# Designing a minibinder against a Eubacteriales acyltransferase

A phenylalanine on a loop of the target sits cradled between two helices of the starting binder. The target is 1-acyl-sn-glycerol-3-phosphate acyltransferase from Eubacteriales, and the binder is a helical protein of 90 residues. All structures and binding effects here come from computation rather than measurement, so they may be mistaken.

Target sequence: MGFYSFAKNICSSILRIKGYKVQGLENVPSEGPLIVACNHLSLWDPVIVGCALPRPIIYMAKSELFDIPFVGIIIKALHAFPVRRGQSDLAAIKKALTVLKNNAVLGIFPEGTRSETGELQEAMTGVVLIAEKSRAPVLPVKIYGSRGLLKQKRGAMGVVIGKPIYIDKITLPPDISDRRSWIAKKIMKAVDEI

Starting binder: MIIALYRRMRRQGFSKLEAVLRSLGMLHLLYLMAAEDDDDPEDVAAFHAFISESGEELFDEALSEDDIGEETAREVREARRIWREQMRSQ

Structure prediction before any mutation:
Amino acid sequence: MGFYSFAKNICSSILRIKGYKVQGLENVPSEGPLIVACNHLSLWDPVIVGCALPRPIIYMAKSELFDIPFVGIIIKALHAFPVRRGQSDLAAIKKALTVLKNNAVLGIFPEGTRSETGELQEAMTGVVLIAEKSRAPVLPVKIYGSRGLLKQKRGAMGVVIGKPIYIDKITLPPDISDRRSWIAKKIMKAVDEI
Amino acid sequence: MIIALYRRMRRQGFSKLEAVLRSLGMLHLLYLMAAEDDDDPEDVAAFHAFISESGEELFDEALSEDDIGEETAREVREARRIWREQMRSQ
């Protein structure tokens, strides 16, 4: 058993004891490239989504985490790869596209809880770029109750999985000049409303 | 407990050093996740103490094993030094 599966089994057992709820598992494509886009409320969120989905997730993580002794070791073992904040990170984009070319699941958890913050909008535009180049569907995922997980009441948290968004099939309104920005807002809205 | 996690990794074929290093990573990551979510400084401090002590228990367990080799023991002691510095800076 690989380390990802080992860690997932342990974390899943803990989350089941907490009574976490998972809705929309039928919406997860069983195979092929997939981008998971999730509203990020807490550092627990990637763990919770990784346990809920039946397919292993490869995570994009801040490059700073990889420099922390022992933490870098564990997140590499959990198939995370570094991404730098700010300007375009061509190495991170190339790695993300390679993950999807291998028919794997890429997890993107943008910082921020507000759909209209410039940082969240910029992160989602990056999701659209990767989805366009890979032709991978975007799976909107919403987490609730993950803040303060160790103190949460049984049954107070969960995951809602929306229907996949196939961005190559989206028809833009005729007056829209910035396709990626408009699609990014659509994905953010889908995460928020499910 | 962290020792049970270490022993489970060992049963699955991870080397002593790898099992120690991954266990320390899980402890530190757990601390970071829980500390970010908790607004009560007394609770965060208690959790920090628990995490720090769990690491020390792990070092004691690994270094006390009869079959630990000299090179592995040296590496585990170096990890202990780094761990103590990391926990002190947190």
């Amino acid at each position: 058993m690989g380390f990802y599966s080992f860690a997932k089994n342990i974390c899943s057992s803990i989350l089941r004891i907490k009574g976490y709820k998972v809705q929309g598992l039928e919406n997860v494509p069983s195979e092929g490239p997939l981008i998971v886009a999730c509203n990020h409320l807490s550092l627990w969120d990637p763990v919770i989504v990784g346990c809920a989905l039946p397919r292993p997730i490869i995570y994009m993580a801040k490059s700073e985490l990889f420099d922390i002794p022992f933490v870098g070791i564990i997140i590499k073992a959990l198939h995370a790869f570094p991404v730098r904040r700010g300007q375009s990170d061509l190495a991170a984009i190339k790695k993300a596209l390679t993950v999807l070319k291998n028919n794997a699941v890429l997890g993107i958890f943008p910082e921020g809880t507000r759909s209209e913050t410039g940082e969240l909008q910029e992160a989602m535009t990056g999701v659209v770029l990767i989805a366009e180049k890979s032709r991978a569907p975007v799976l909107p995922v919403k987490i609730y109750g993950s803040r303060g997980l160790l103190k949460q009441k049984r049954g107070a948290m969960g995951v809602v999985i929306g229907k996949p968004i196939y961005i190559d099939k989206i028809t833009l309104p005729p007056d829209i000049s910035d396709r990626r920005s408009w699609i990014a807002k659509k994905i953010m809205k889908a995460v928020d409303e499910i | 407990m962290i020792i049970a996690l270490y022993r489970r990794m060992r049963r699955q074929g991870f080397s002593k050093l790898e099992a120690v290093l991954r266990s320390l990573g899980m402890l530190h990551l757990l601390y970071l996740m829980a500390a970010e979510d908790d607004d009560d400084p007394e609770d965060v401090a208690a959790f920090h103490a628990f995490i720090s002590e769990s690491g020390e228990e792990l070092f004691d367990e690994a270094l006390s094993e009869d079959d630990i080799g000299e090179e592995t023991a040296r590496e585990v002691r170096e990890a202990r030094r780094i761990w103590r510095e990391q926990m002190r800076s947190q």

That phenylalanine is the target's F70, and binder helices 2 and 4 enclose it. Binder helix 1 lies against the target's F3 and F6, while acidic binder residues meet the target's R147 and K151. Each design is compared with the template, the best design up to that point.

## 1. F14Q and L30E

The binder's F14, in the loop after helix 1, rests against target F3, and L30 in helix 2 lies on target W44. With both substituted, the modelled interface deteriorates sharply, and the template stays.

The binder no longer finds a reliable position on the target. Both substitutions put polar groups against aromatic rings, which probably costs hydrophobic contact, but their effects cannot be separated.

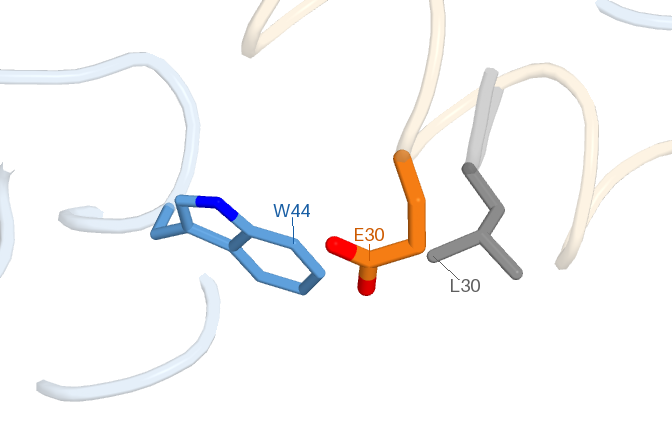
L30E beside target W44, overlaid on the earlier pose, with the old side chain gray, the new one orange and target residues blue. Here and below, any dashes link polar atoms that lie close in one sampled model; the text counts only contacts that most of the models share.

## 2. H28Y

H28, in binder helix 2, touches target V71. Tyrosine here is predicted to impair binding severely and is not kept.

The binder's placement becomes uncertain, so no new contacts can be trusted. The larger ring may simply not fit beside V71.

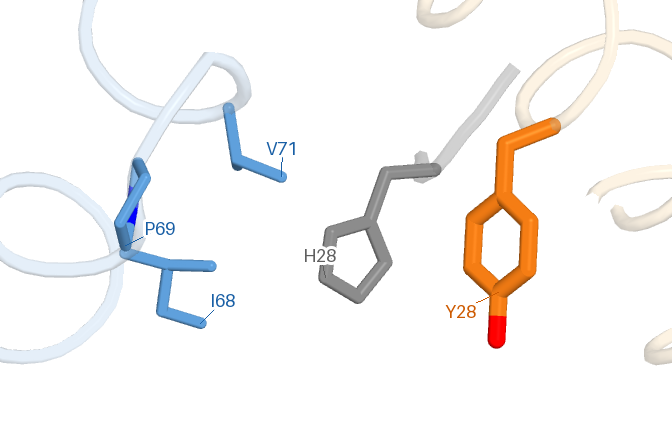
H28Y, overlaid on the earlier pose, with target I68, P69 and V71.

## 3. L21Y and A79Y

Binder L21 in helix 2 contacts target F70 and I73, and A79 in helix 4 also meets F70. The pair of tyrosines is predicted to improve binding, and this design becomes the template.

Each tyrosine keeps its predecessor's partners, and binder M26 now reaches target F3. More aromatic surface around F70 could explain the gain, although this design cannot show which substitution is responsible.

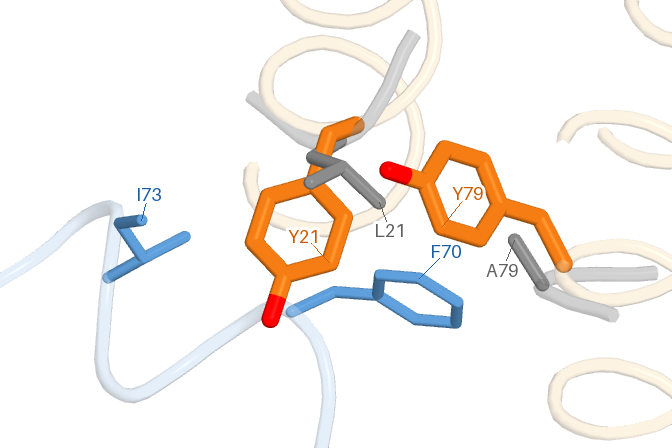
L21Y and A79Y with target F70 and I73.

## 4. R22Y

R22, in binder helix 2, lies across target F3 and I74. With tyrosine in its place the modelled interface improves, so Y22 joins the template.

The ring keeps both partners and adds target I73 and A77. This patch is nonpolar, and probably suits a broad ring better than a flexible, charged arginine. Elsewhere, binder L5 gains target I10, binder F14 gains target F6, and binder M26 loses target I74. Binder D37 moves a hydrogen bond from target W44 to S42.

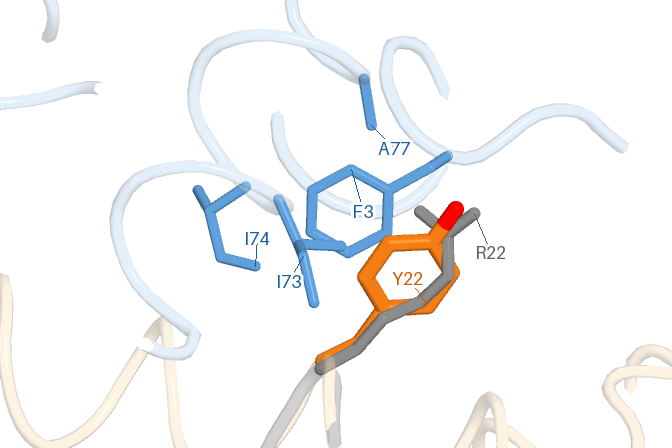
R22Y with target F3, I73, I74 and A77.

## 5. L29R

Binder L29, in helix 2, only grazes target V71 and I74. Arginine is expected to hurt badly, and the template keeps leucine.

No dependable binding arrangement emerges. A long, charged side chain probably finds neither room nor a polar partner among these residues, so a light contact need not mean a free position.

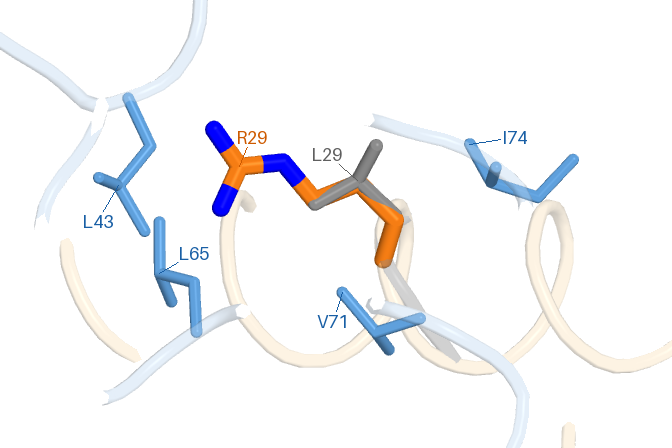
L29R with target L43, L65, V71 and I74.

## 6. F14L and M33Y

The binder's loop residue F14 now touches target F3 and F6, while M33 in helix 2 covers target L43 and W44. Together these substitutions are predicted to diminish binding greatly, and neither is carried forward.

L14 makes no lasting contact with the target, whereas Y33 keeps the methionine's partners. Binder L5 and Y22 lose target I10 and A77, respectively, though binder M26 and L29 gain target I74 and I75. Losing the ring at 14 is a plausible cause, but the bulk of Y33 may also matter.

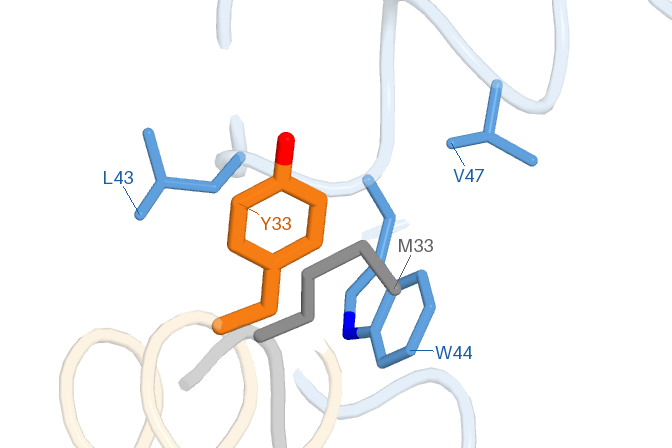
M33Y with target L43, W44 and V47.

## 7. Y79A

Binder Y79 in helix 4 sits against target F70, and this substitution restores the starting alanine. It is predicted to boost binding, and the template takes it up.

A79 still touches F70. Binder Q12 gains target M1, and a salt bridge between binder E36 and target R114 disappears. A small side chain may let helix 4 settle more comfortably around F70. The result also suggests that Y21 supplied the gain in design 3.

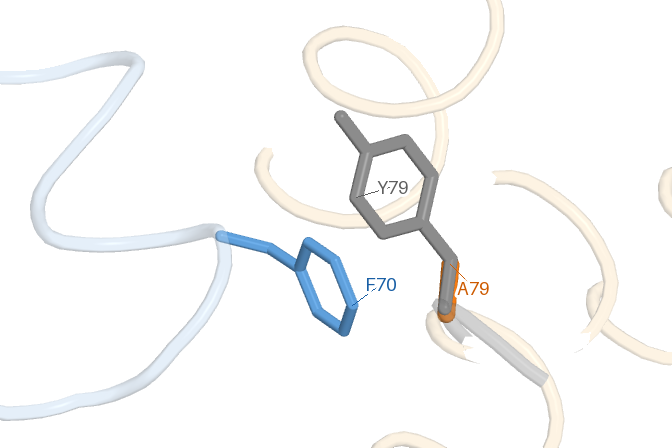
Y79A with target F70.

## 8. I82E

I82, in binder helix 4, contacts target P69 and F70. Glutamate is expected to hurt, so isoleucine remains.

E82 reaches the same residues, but binder A79 loses F70. A carboxylate is probably a poor neighbour for proline and phenylalanine rings, which cannot replace its lost water. The salt bridge from binder E36 to target R114 returns, and binder D37 trades target S42 for W44.

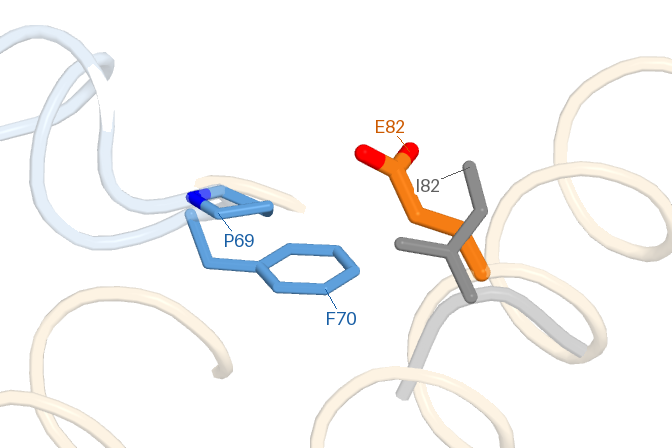
I82E with target P69 and F70.

## 9. L29A

In the current template, binder L29 of helix 2 rests on target I74. The modelled interface deteriorates with alanine, and the substitution is dropped.

A29 only brushes target V71 and I74. Binder M26 picks up target A7 and I10, but binder F47 loses target L150. Taken with L29R, this suggests that the position needs a nonpolar side chain large enough to fill the space.

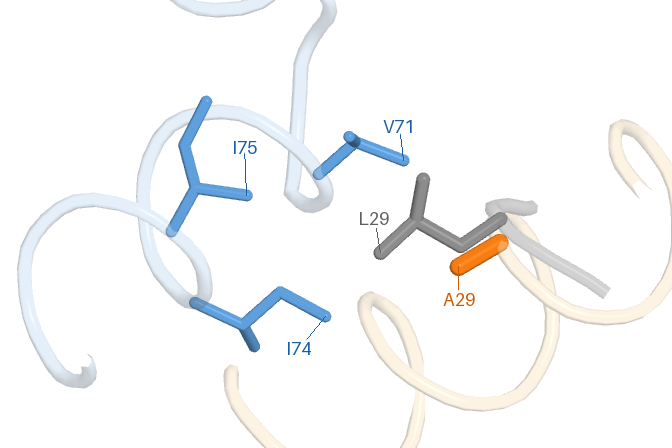
L29A with target V71, I74 and I75.

## 10. Q12Y

Q12, in binder helix 1, touches target M1 and F6. Tyrosine leaves predicted binding essentially unchanged, and the template keeps glutamine.

Y12 retains both contacts and hydrogen bonds to the backbone of target M1 and G2, while binder D39 forms a salt bridge with target R147. These additions bring no clear benefit, perhaps in part because bonds to an exposed chain end compete with water.

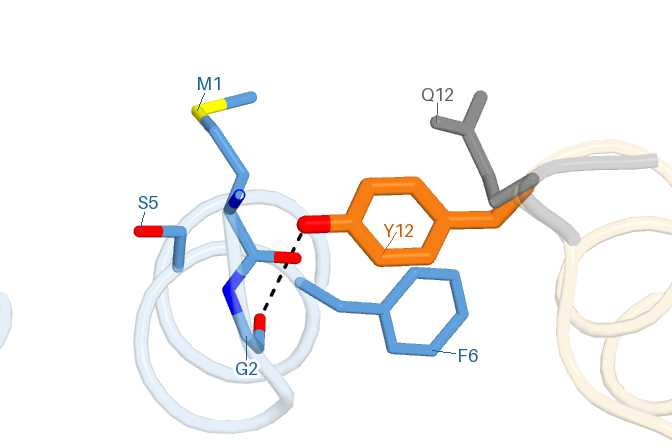
Q12Y with target M1, G2, S5 and F6.

## 11. D37L

Binder D37, at the end of helix 2, nestles against a target loop. It forms a salt bridge with R147 and hydrogen bonds with S42 and the backbone of G148. Leucine is predicted to impair binding heavily and is set aside.

L37 touches target S42 and R147 but can make none of those polar bonds. Binder L5, L29 and F47 also lose contacts. The carboxylate probably anchors this end of the binder in a way that a similarly shaped hydrocarbon cannot.

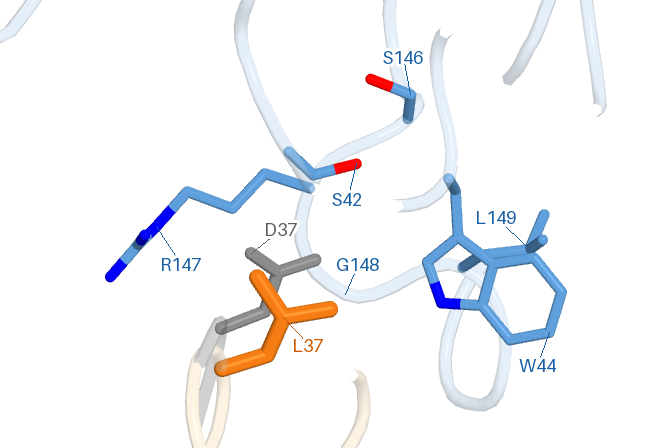
D37L with target S42, W44 and the loop from S146 to L149.

## 12. F14Q and D37V

Binder F14 lies on target F3 and F6, and binder D37 holds its polar bonds to target S42, R147 and G148. A steep deterioration of the modelled interface follows the two substitutions, leaving the template as it is.

Q14 scarcely reaches F3, and V37 keeps only a contact with R147, without the salt bridge. Binder L5, Q12 and M26 each lose a partner near the target's N-terminus. The missing carboxylate could be enough to explain this, as D37L suggests, so the share due to F14Q is unknown.

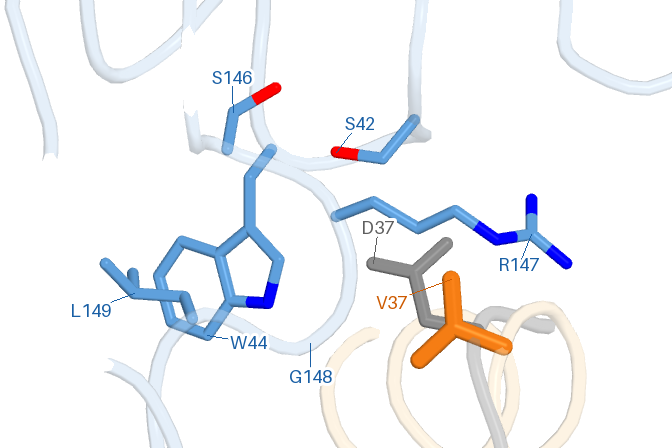
D37V with target S42, W44 and the loop from S146 to L149.

## 13. L24M and M26I

In binder helix 2, L24 meets target F70 and M26 meets target F3. This pair is predicted to diminish binding and is not adopted.

M24 still contacts F70, but I26 only skims target F3 and I74. The shorter, branched isoleucine may lack methionine's reach, although neither substitution is tested alone.

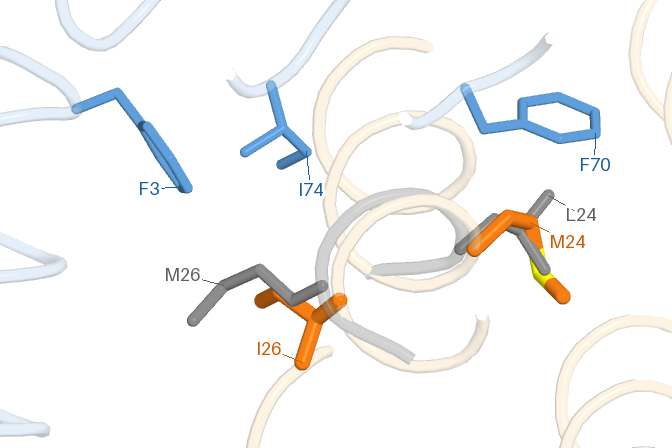
L24M and M26I with target F3, F70 and I74.

## 14. Y21A

Binder Y21, in helix 2, spans target F70 and I73. Cutting it back to alanine is expected to hurt, and the template retains tyrosine.

A21 keeps I73 but loses F70, and binder L5 and F47 lose target I10 and L150, respectively. A methyl group is probably too small to cover the surface that the ring does.

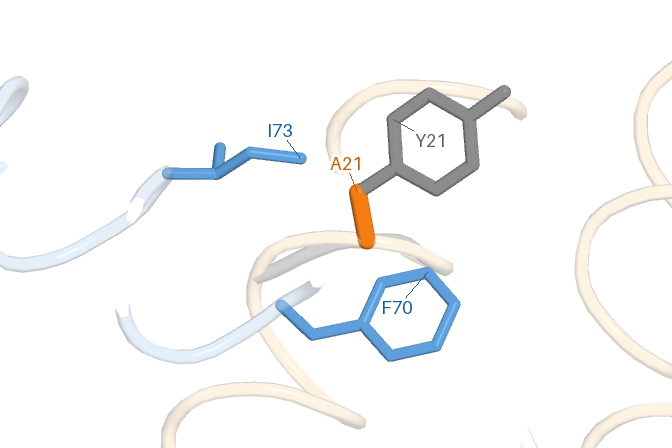
Y21A with target F70 and I73.

## 15. Y21V

Here valine replaces the same binder tyrosine, which lies on target F70 and I73. It is predicted to impair binding, so Y21 stays.

V21 touches both residues, while binder L5 again loses target I10. Merely reaching F70 is apparently not enough. The results with alanine, valine and the original leucine all fit a preference for a broad aromatic face.

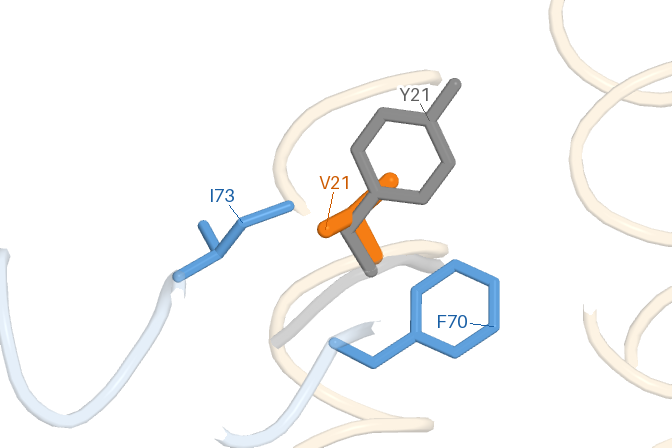
Y21V with target F70 and I73.

## 16. Q86L

Q86, in binder helix 4, touches target P69. With leucine the modelled interface deteriorates, and glutamine is retained.

L86 keeps P69 and adds target F70, so its own contacts do not explain the result. Binder D37 switches from target S42 to W44, as it also does with I82E, L29A, Y21A and Y21V. That may signal a shift in seating rather than a cause.

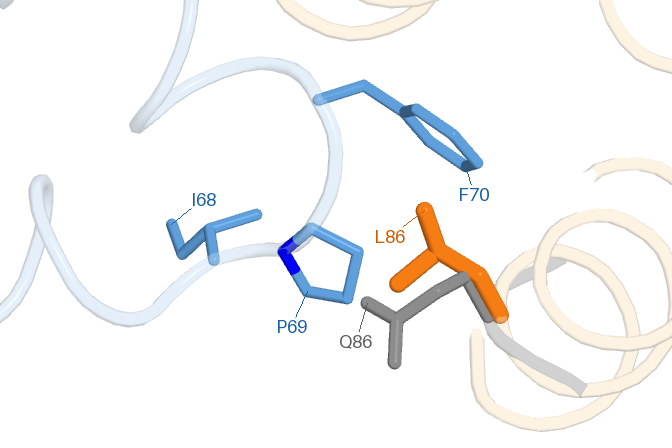
Q86L with target I68, P69 and F70.

## What this target wants

The best design is design 7, which differs from the start only by L21Y and R22Y. Its interface is modelled with confidence, and it is predicted to bind far better than the starting binder.

Final binder: MIIALYRRMRRQGFSKLEAVYYSLGMLHLLYLMAAEDDDDPEDVAAFHAFISESGEELFDEALSEDDIGEETAREVREARRIWREQMRSQ

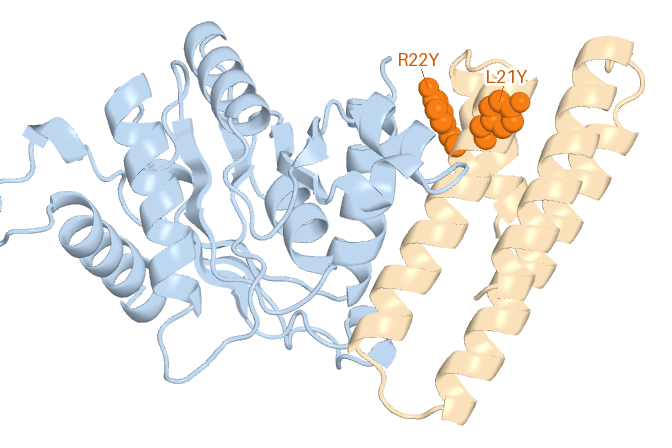
The final complex, with the target pale blue, the binder pale orange and the side chains that differ from the start as orange spheres.

The predictions favor tyrosines at binder positions 21 and 22, covering the target's F3, F70, I73, I74 and A77. Around target P69 and F70, they prefer alanine to tyrosine at binder position 79, isoleucine to glutamate at 82, and glutamine to leucine at 86. Along target V71 and I74, they favor keeping binder H28 and L29. At the polar end, they strongly favor binder D37, bonded to target S42, R147 and G148.

Binder F14, L24, M26, L30 and M33 are reasonable to keep as hydrophobic contacts, though each is only ever changed alongside another residue. The predictions argue against charge on the nonpolar patches, extra bulk at 28 or 79, smaller side chains at 21 or 29, and hydrophobic replacements for D37. Added contacts alone, as at 12 and 86, do not ensure better predicted binding.